Reading a nanobody interface on a halobacterial RNA-associated protein

A glutamate on a helix of the target, an RNA-associated protein from Halobacteria, stands out at this site: the starting nanobody wraps its CDR2 loop around it. All structures and binding changes here come from computed predictions for each variant, and none has been measured.

Target sequence: MCIRDSVKEGEIQITAEQRREMQEQKRKQLINTIARNAVNPQMDNAPHPPERIENALEEAGFTVDPMETVESQVDDALDDLRPVIPIRFEEVTIAVQIPAEYAGSAQAQVRQFGDLEREEWQPDGSWIGVVTFPAGMQNEFYDVVNEHSSGKAETELVKDKDDLQTR

Starting nanobody: QVQLQESGGGLVQPGGSLRLSCAASGSSLSLYSVGWYRQPPGKQREWVATIYSKGNTEYADSVKGRFAISRDNAKNTVYLQMNDLKPEDTAVYYCNAYRDGSFSWGQGTQVTVSS

Predicted complex (target, then binder):
């Protein structure tokens, strides 16, 4: 029975079936993590759909280790993916200014995209936020901000996070 | 750097078929991931299909079951067989070759599906 075989293989006692199920679960989590964070630099940093990440991992022959965290395996997976598809993990930091008329509803949407590095309500009631999020979500971010501000929000890509401290 | 030349485009009636070719020079395609993309009139370029160096294939949902991508390494050429063509398949079709951080685009070939 698998329990006795598991004892022979070390201190962790799981069956082969349990290992396969853990592996598949972690594989799905890894694929989703990469797809959310990854962009295609050949296509204006467009996101990679999860199916493409899955197919590219299969092409590369990457096998997830079910006994390790998803996070600890991301760099190895990316190294295996880079020869096969154009891929890069990238975060962007965007400063957005929302006019007072729209600030209440639109700032709520901005908060949902990632790490809000800084925010400031201006005397005229407008709102300035600086948010960092995976670059693969950049187009969605612009669409949401424009929808909730009727195109009146102003955005600026922040190239150096050290500048945030002087604002 | 690999250089790519598309051919095989043209005017076809709905329900018809075309085969596009992407012929490469300057390097062998055998280690490249090769994809077909298309740009419909007035729209952005969109992905259609990919064939990986080990032979795995991948298709956009809009073309699954109608299009087939294949590779002939001896001729240094990748093909896109397009069957059951529809007016919405009208676009300029481009091939792209990617390997290890390097990529090339072809110049495109026009496909027009019209009654």
């Amino acid at each position: 029975m698998c329990i006795r075989d598991s004892v022979k293989e070390g201190e962790i006692q799981i069956t082969a079936e349990q290992r396969r199920e853990m592996q598949e679960q972690k594989r799905k989590q890894l694929i989703n993590t990469i797809a959310r964070n990854a962009v295609n630099p050949q296509m204006d940093n467009a996101p990679h759909p999860p199916e493409r990440i899955e197919n590219a991992l299969e092409e590369a022959g990457f096998t997830v280790d079910p006994m390790e965290t998803v996070e600890s395996q991301v760099d190895d997976a990316l190294d295996d993916l880079r020869p096969v598809i154009p891929i890069r993990f990238e975060e962007v930091t965007i400063a957005v200014q929302i006019p007072a008329e729209y600030a209440g509803s639109a700032q709520a949407q901005v908060r949902q995209f990632g790490d809000l590095e800084r925010e400031e309500w201006q005397p005229d009631g407008s709102w300035i936020g600086v948010v960092t999020f995976p670059a693969g979500m950049q187009n969605e971010f612009y669409d949401v901000v424009n929808e909730h501000s009727s195109g009146k929000a102003e955005t600026e890509l922040v190239k150096d996070k050290d500048d945030l401290q002087t604002r | 750097q690999v250089q790519l030349q598309e051919s095989g485009g043209g005017l076809v009636q709905p329900g018809g078929s075309l085969r596009l070719s992407c012929a490469a020079s300057g390097s062998s395609l055998s280690l490249y991931s090769v994809g077909w993309y298309r740009q419909p009139p007035g729209k952005q370029r969109e992905w259609v299909a990919t064939i990986y160096s080990k032979g795995n294939t991948e298709y956009a949902d809009s073309v699954k079951g109608r299009f087939a991508i294949s590779r002939d390494n001896a001729k240094n050429t990748v093909y896109l067989q397009m069957n059951d063509l529809k007016p919405e398949d009208t676009a300029v079709y481009y091939c792209n070759a990617y390997r290890d951080g390097s990529f090339s685009w072809g110049q495109g070939t026009q496909v027009t599906v019209s009654s």

Numbering is sequential along each chain rather than by an antibody scheme. The glutamate is target E59, on a helical face it shares with E51, R52, N55, A56 and E58. The binder's CDR1 and CDR3 meet a second stretch, target R82 to P86, while binder Y37 and F103 rest against target loop residues M43 and Q42, respectively. Each step alters the parent, meaning the best design so far.

1. A colleague thinks the T50Q variant binds more poorly than the parent. Is that so? Prediction: yes, much more poorly. Binder T50, in CDR2, has no stable contact with the target, and with the longer glutamine the model cannot place the binder confidently. No lost contact accounts for this. The starting design remains the parent.

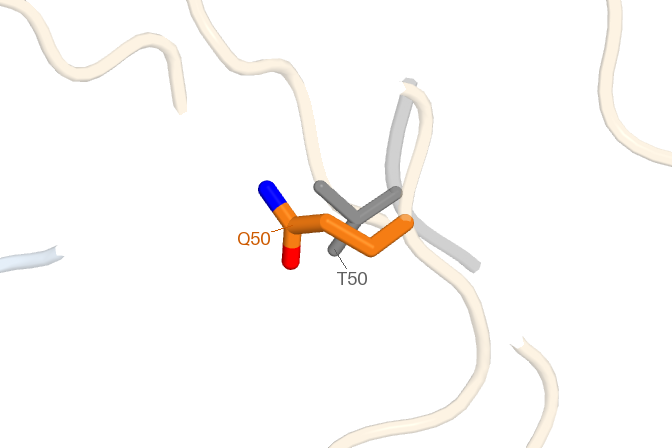
T50Q, with no target residue near enough to draw; close-ups show the old side chain in gray, the new one in orange and target residues in blue. Here and below, any dashes link polar atoms that lie close in one sampled model; the description keeps to bonds found in a majority of the models.

2. How should S33N rank against the parent in binding? Prediction: below it. Binder S33, in CDR1, hydrogen-bonds to the backbone of target V84, and the variant has no reliable binding pose. A backbone partner has little freedom to adjust, so the longer amide may not fit where the short hydroxyl does. Serine stays.

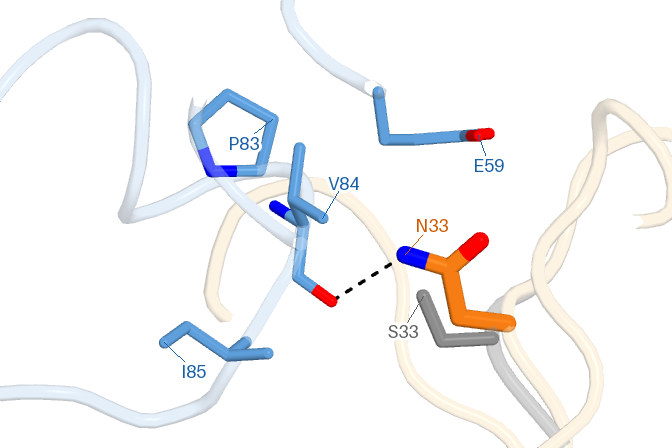
S33N, with target E59, P83, V84 and I85.

3. Is S53N likely to strengthen binding? Prediction: no, it probably weakens it greatly. Binder S53, in CDR2, hydrogen-bonds to target E59 through both its backbone and its side chain. The variant's placement is too uncertain for its contacts to be read, but asparagine may be too bulky so close to the glutamate. The change is dropped.

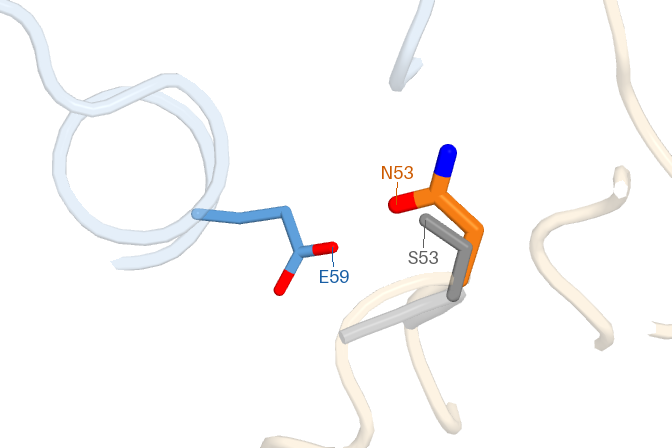
S53N laid onto the parent's pose, with target E59.

4. Is the N56K variant worse at binding than the parent? Prediction: no, it is better. In CDR2, binder N56 hydrogen-bonds to target E59. Lysine instead lies against target N55 and forms a salt bridge with target E58. The long, positive side chain seems to suit this acidic helix well enough to outweigh both the old bond and a hydrogen bond lost elsewhere, between binder N96 and target Q42. This variant becomes the parent.

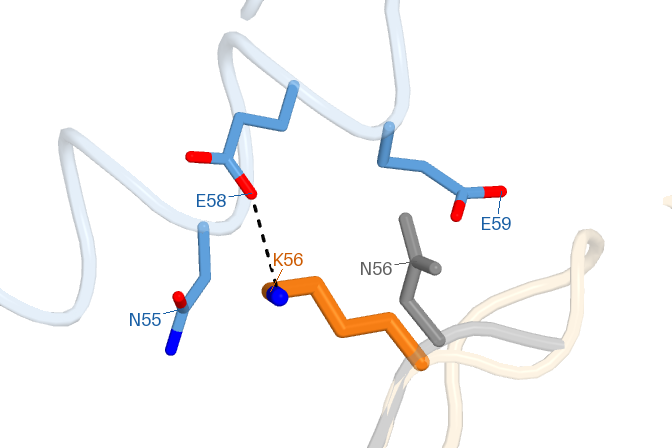
N56K, with target N55, E58 and E59.

5. With K56 in place, does the T50Q variant hold the target more tightly? Prediction: seemingly not; its grip loosens sharply. Neither threonine nor glutamine at binder position 50 keeps a steady contact with the target, so the contacts again leave the result unexplained. The parent is unchanged.

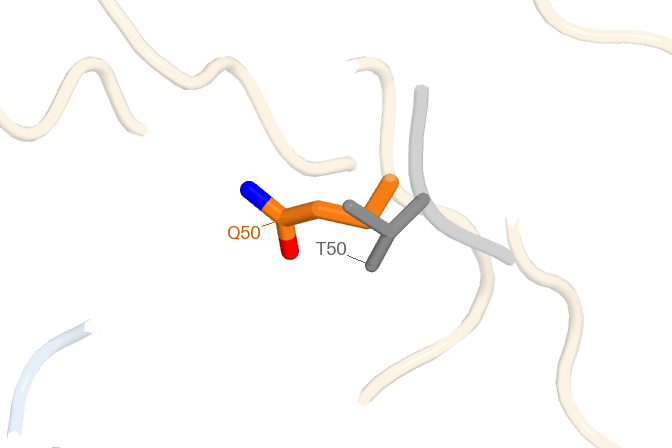
T50Q in the design carrying K56, with no target residue near enough to draw.

6. Could S33T boost affinity for the target? Prediction: yes, it likely does. Threonine keeps the hydrogen bond to the backbone of target V84, and binder Y52 gains packing against target N55 and A56. Unlike asparagine, threonine preserves the short reach of the hydroxyl, and its extra methyl may help settle the neighboring CDR2 against the helix. The parent now carries S33T/N56K.

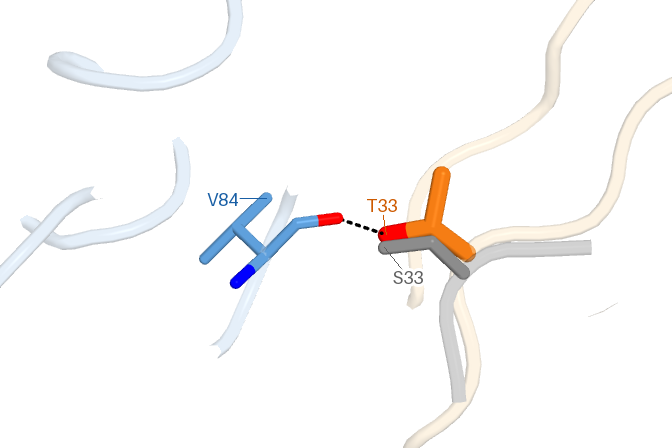
S33T, with target V84.

7. My colleague expects K54H to bind more poorly than the parent. Do you agree? Prediction: yes, and by a wide margin. Binder K54, in CDR2, packs against target E59, hydrogen-bonds to it from its own backbone and also bonds to the glutamate's backbone. Histidine still touches and hydrogen-bonds to E59, but the bonds involving either backbone disappear. New packing between binder W47 and target R52 does not compensate. A shorter, mostly neutral ring probably suits this acidic spot less than a flexible cation does. Lysine is kept.

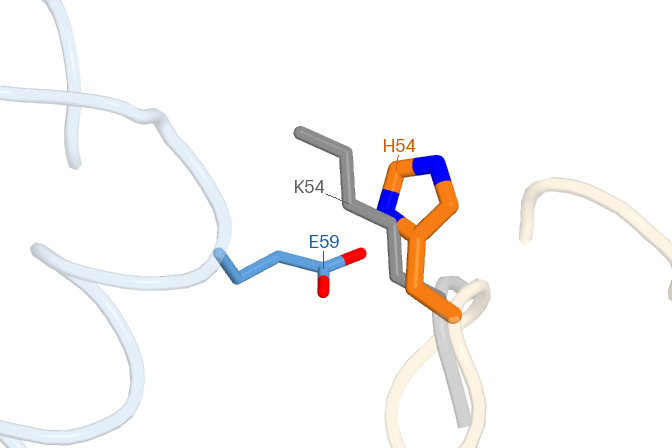
K54H, with target E59.

8. Where does T33E/Y52Q/K54E rank relative to the parent in binding? Prediction: far below it. In the parent, binder T33 bonds to the backbone of target V84, Y52 covers target N55, A56, E59 and V84, and K54 holds target E59. No dependable pose emerges for the variant. Adding negative charge near E59 and removing an aromatic ring are both plausible causes, but their effects cannot be separated. All three changes are discarded.

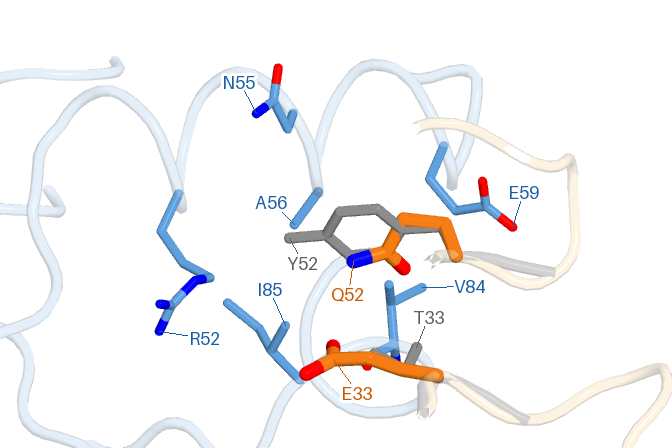
Y52Q and T33E laid onto the parent's pose, with target R52, N55, A56, E59, V84 and I85.

9. Is Y52I/K56R/F103G likely to tighten binding? Prediction: no, it probably weakens it severely. The changes remove the broad ring of binder Y52, replace the lysine that pairs with target E58 and by now hydrogen-bonds to target N55, and strip away the CDR3 phenylalanine that meets target Q42. The model finds no convincing arrangement of the complex. Lost aromatic packing may be responsible, though no single change can be blamed, and arginine at 56 is not judged alone. The parent stands.

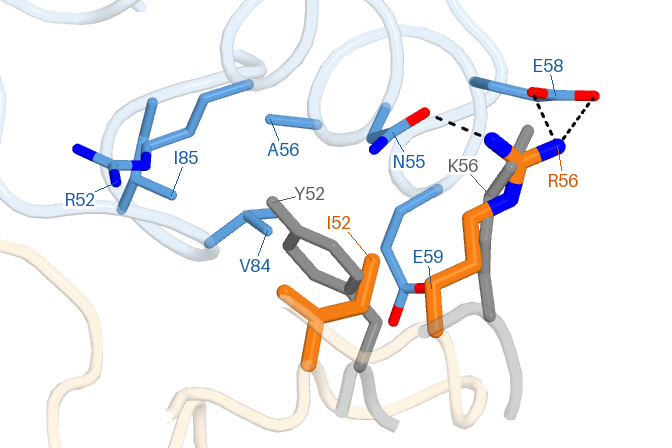
Y52I and K56R, with target R52, N55, A56, E58, E59, V84 and I85.

10. Is Y98L a worse binder than the parent? Prediction: yes, far worse. Binder Y98, in CDR3, lies along target R82, P83, V84, I85 and P86 and hydrogen-bonds to the backbone of R82 and I85. With leucine, the docking becomes uncertain. Leucine is hydrophobic but has neither the flat ring nor the hydroxyl, which suggests that this stretch needs more than a greasy side chain. Tyrosine stays.

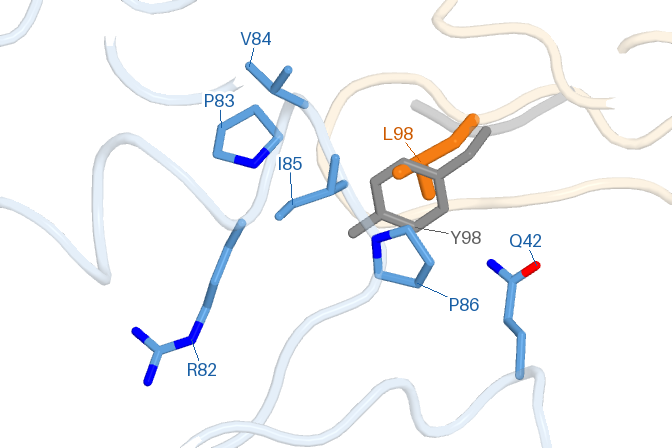
Y98L, with target Q42, R82, P83, V84, I85 and P86.

11. Does the E58T variant grip the target more firmly? Prediction: seemingly not; its hold is much looser. The binder's own E58, in CDR2, forms a salt bridge with target R52, hydrogen-bonds to target N55 and packs against both. Threonine retains only the packing against N55. Being short and uncharged, it apparently cannot serve either polar partner. The change is not kept.

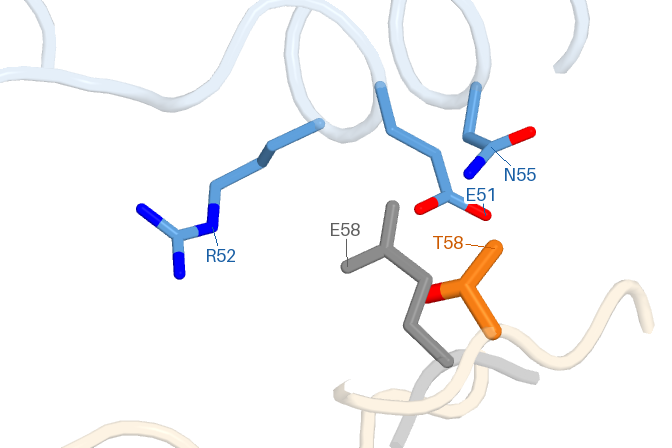
Binder E58T, with target E51, R52 and N55.

12. Could S53N raise affinity now that the parent carries T33 and K56? Prediction: no, it likely reduces it. This time the contacts can be read: the backbone at binder position 53 still bonds to target E59, but the side-chain bond is gone. Asparagine appears to add bulk without giving anything back. Serine is retained.

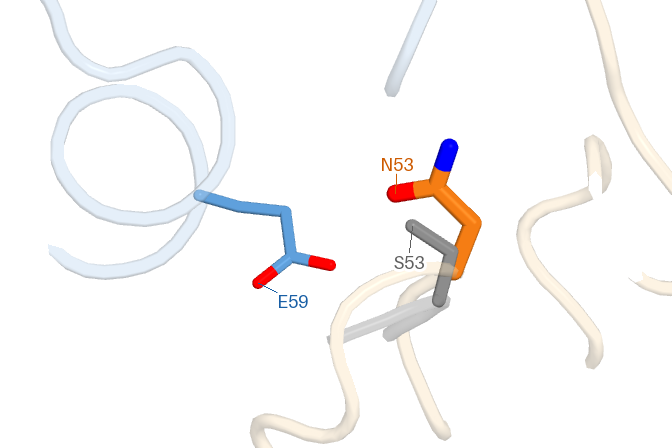
S53N in the design carrying T33 and K56, with target E59.

13. A colleague suspects that E58D binds less well than the parent. Is the suspicion justified? Prediction: yes, binding is weaker. Aspartate at binder position 58 keeps the hydrogen bond and packing with target N55 but loses all contact with target R52. The charge is unchanged, so the missing methylene probably leaves it short of the arginine. Keeping the N55 bond may explain why the drop is milder than with threonine. Glutamate stays.

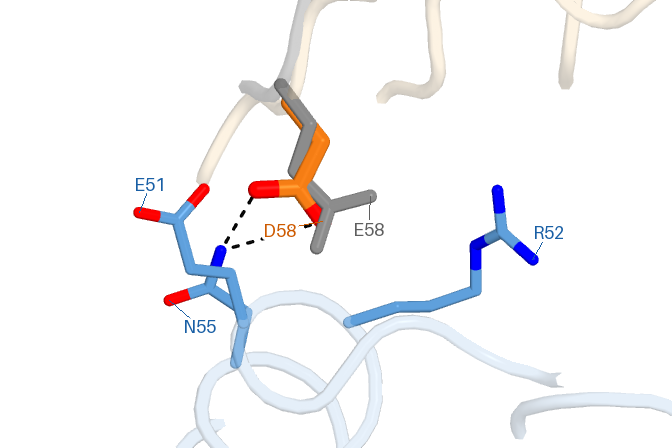
Binder E58D, with target E51, R52 and N55.

14. How should Y52H be ranked against the parent in binding? Prediction: far beneath it. Binder Y52 spans the helix, at target N55, A56 and E59, and the second stretch, at target V84. Histidine reaches only A56 and E59. The smaller, more polar ring seems unable to bridge the two surfaces, a reading consistent with the glutamine and isoleucine variants in steps 8 and 9. The parent is unchanged.

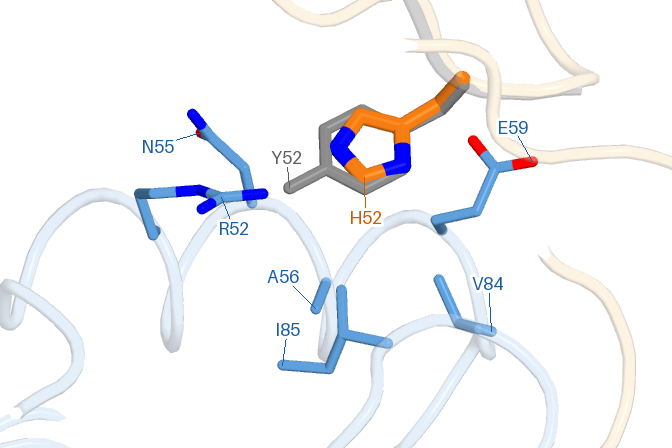
Y52H, with target R52, N55, A56, E59, V84 and I85.

15. Is T50Q/S53A/K54R likely to strengthen binding? Prediction: yes, likely. Binder Q50 just grazes target R52 and I85, where threonine had no steady contact. A53 gives up the side-chain hydrogen bond to target E59 but keeps the one from its backbone. R54 keeps its own backbone bond and its packing against E59, though it no longer bonds to that residue's backbone. A small residue at 53 and a long cation at 54 plausibly preserve the loop's fit, but the contacts do not explain the gain, and no one change earns the credit. T50Q, predicted to be very harmful alone, is accommodated in this company. All three changes are carried forward.

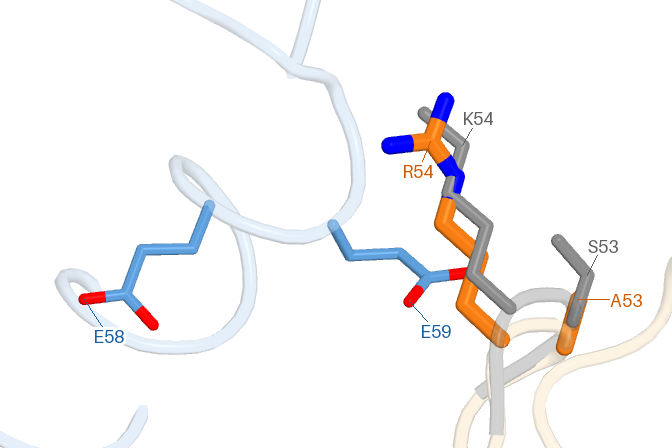
K54R and S53A, with target E58 and E59.

The best design overall carries S33T/T50Q/S53A/K54R/N56K. It is predicted to bind far better than the start, with moderate confidence in the modelled interface.

Final nanobody: QVQLQESGGGLVQPGGSLRLSCAASGSSLSLYTVGWYRQPPGKQREWVAQIYARGKTEYADSVKGRFAISRDNAKNTVYLQMNDLKPEDTAVYYCNAYRDGSFSWGQGTQVTVSS

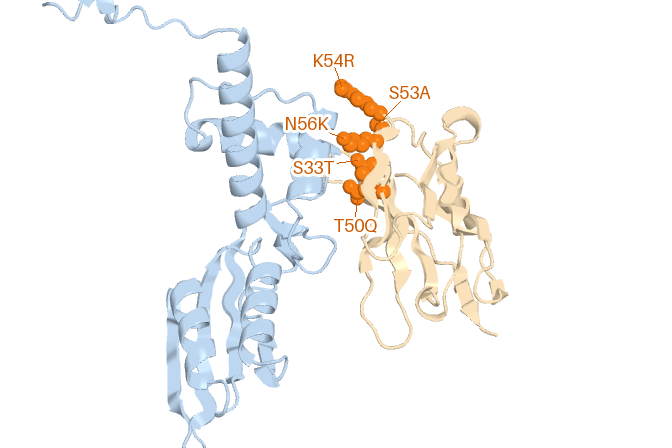
The whole final complex, with the target in pale blue, the binder in pale orange and side chains that differ from the start as orange spheres.

What does this target want from a binder? On the helix, the predictions favor complementary charges with enough reach: lysine at binder 56 for target E58, and glutamate at binder 58 for target R52 and N55. Around target E59, they favor backbone hydrogen bonds from a small residue at binder 53, serine or alanine, and a long cation at 54, lysine or arginine. Alanine and arginine are supported only together with Q50.

They also favor tyrosine at binder 52 to bridge the helix and target V84, tyrosine at 98 to cover target R82 to P86, and a short hydroxyl at 33, preferably threonine, for the backbone of V84. Binder Y37, R45, W47, D100 and F103 add contacts, but none is tested alone. The changes to avoid, by these predictions, are asparagine at 33 or 53, histidine at 54, shorter side chains at 58, smaller replacements for either tyrosine, and glutamine at 50 on its own.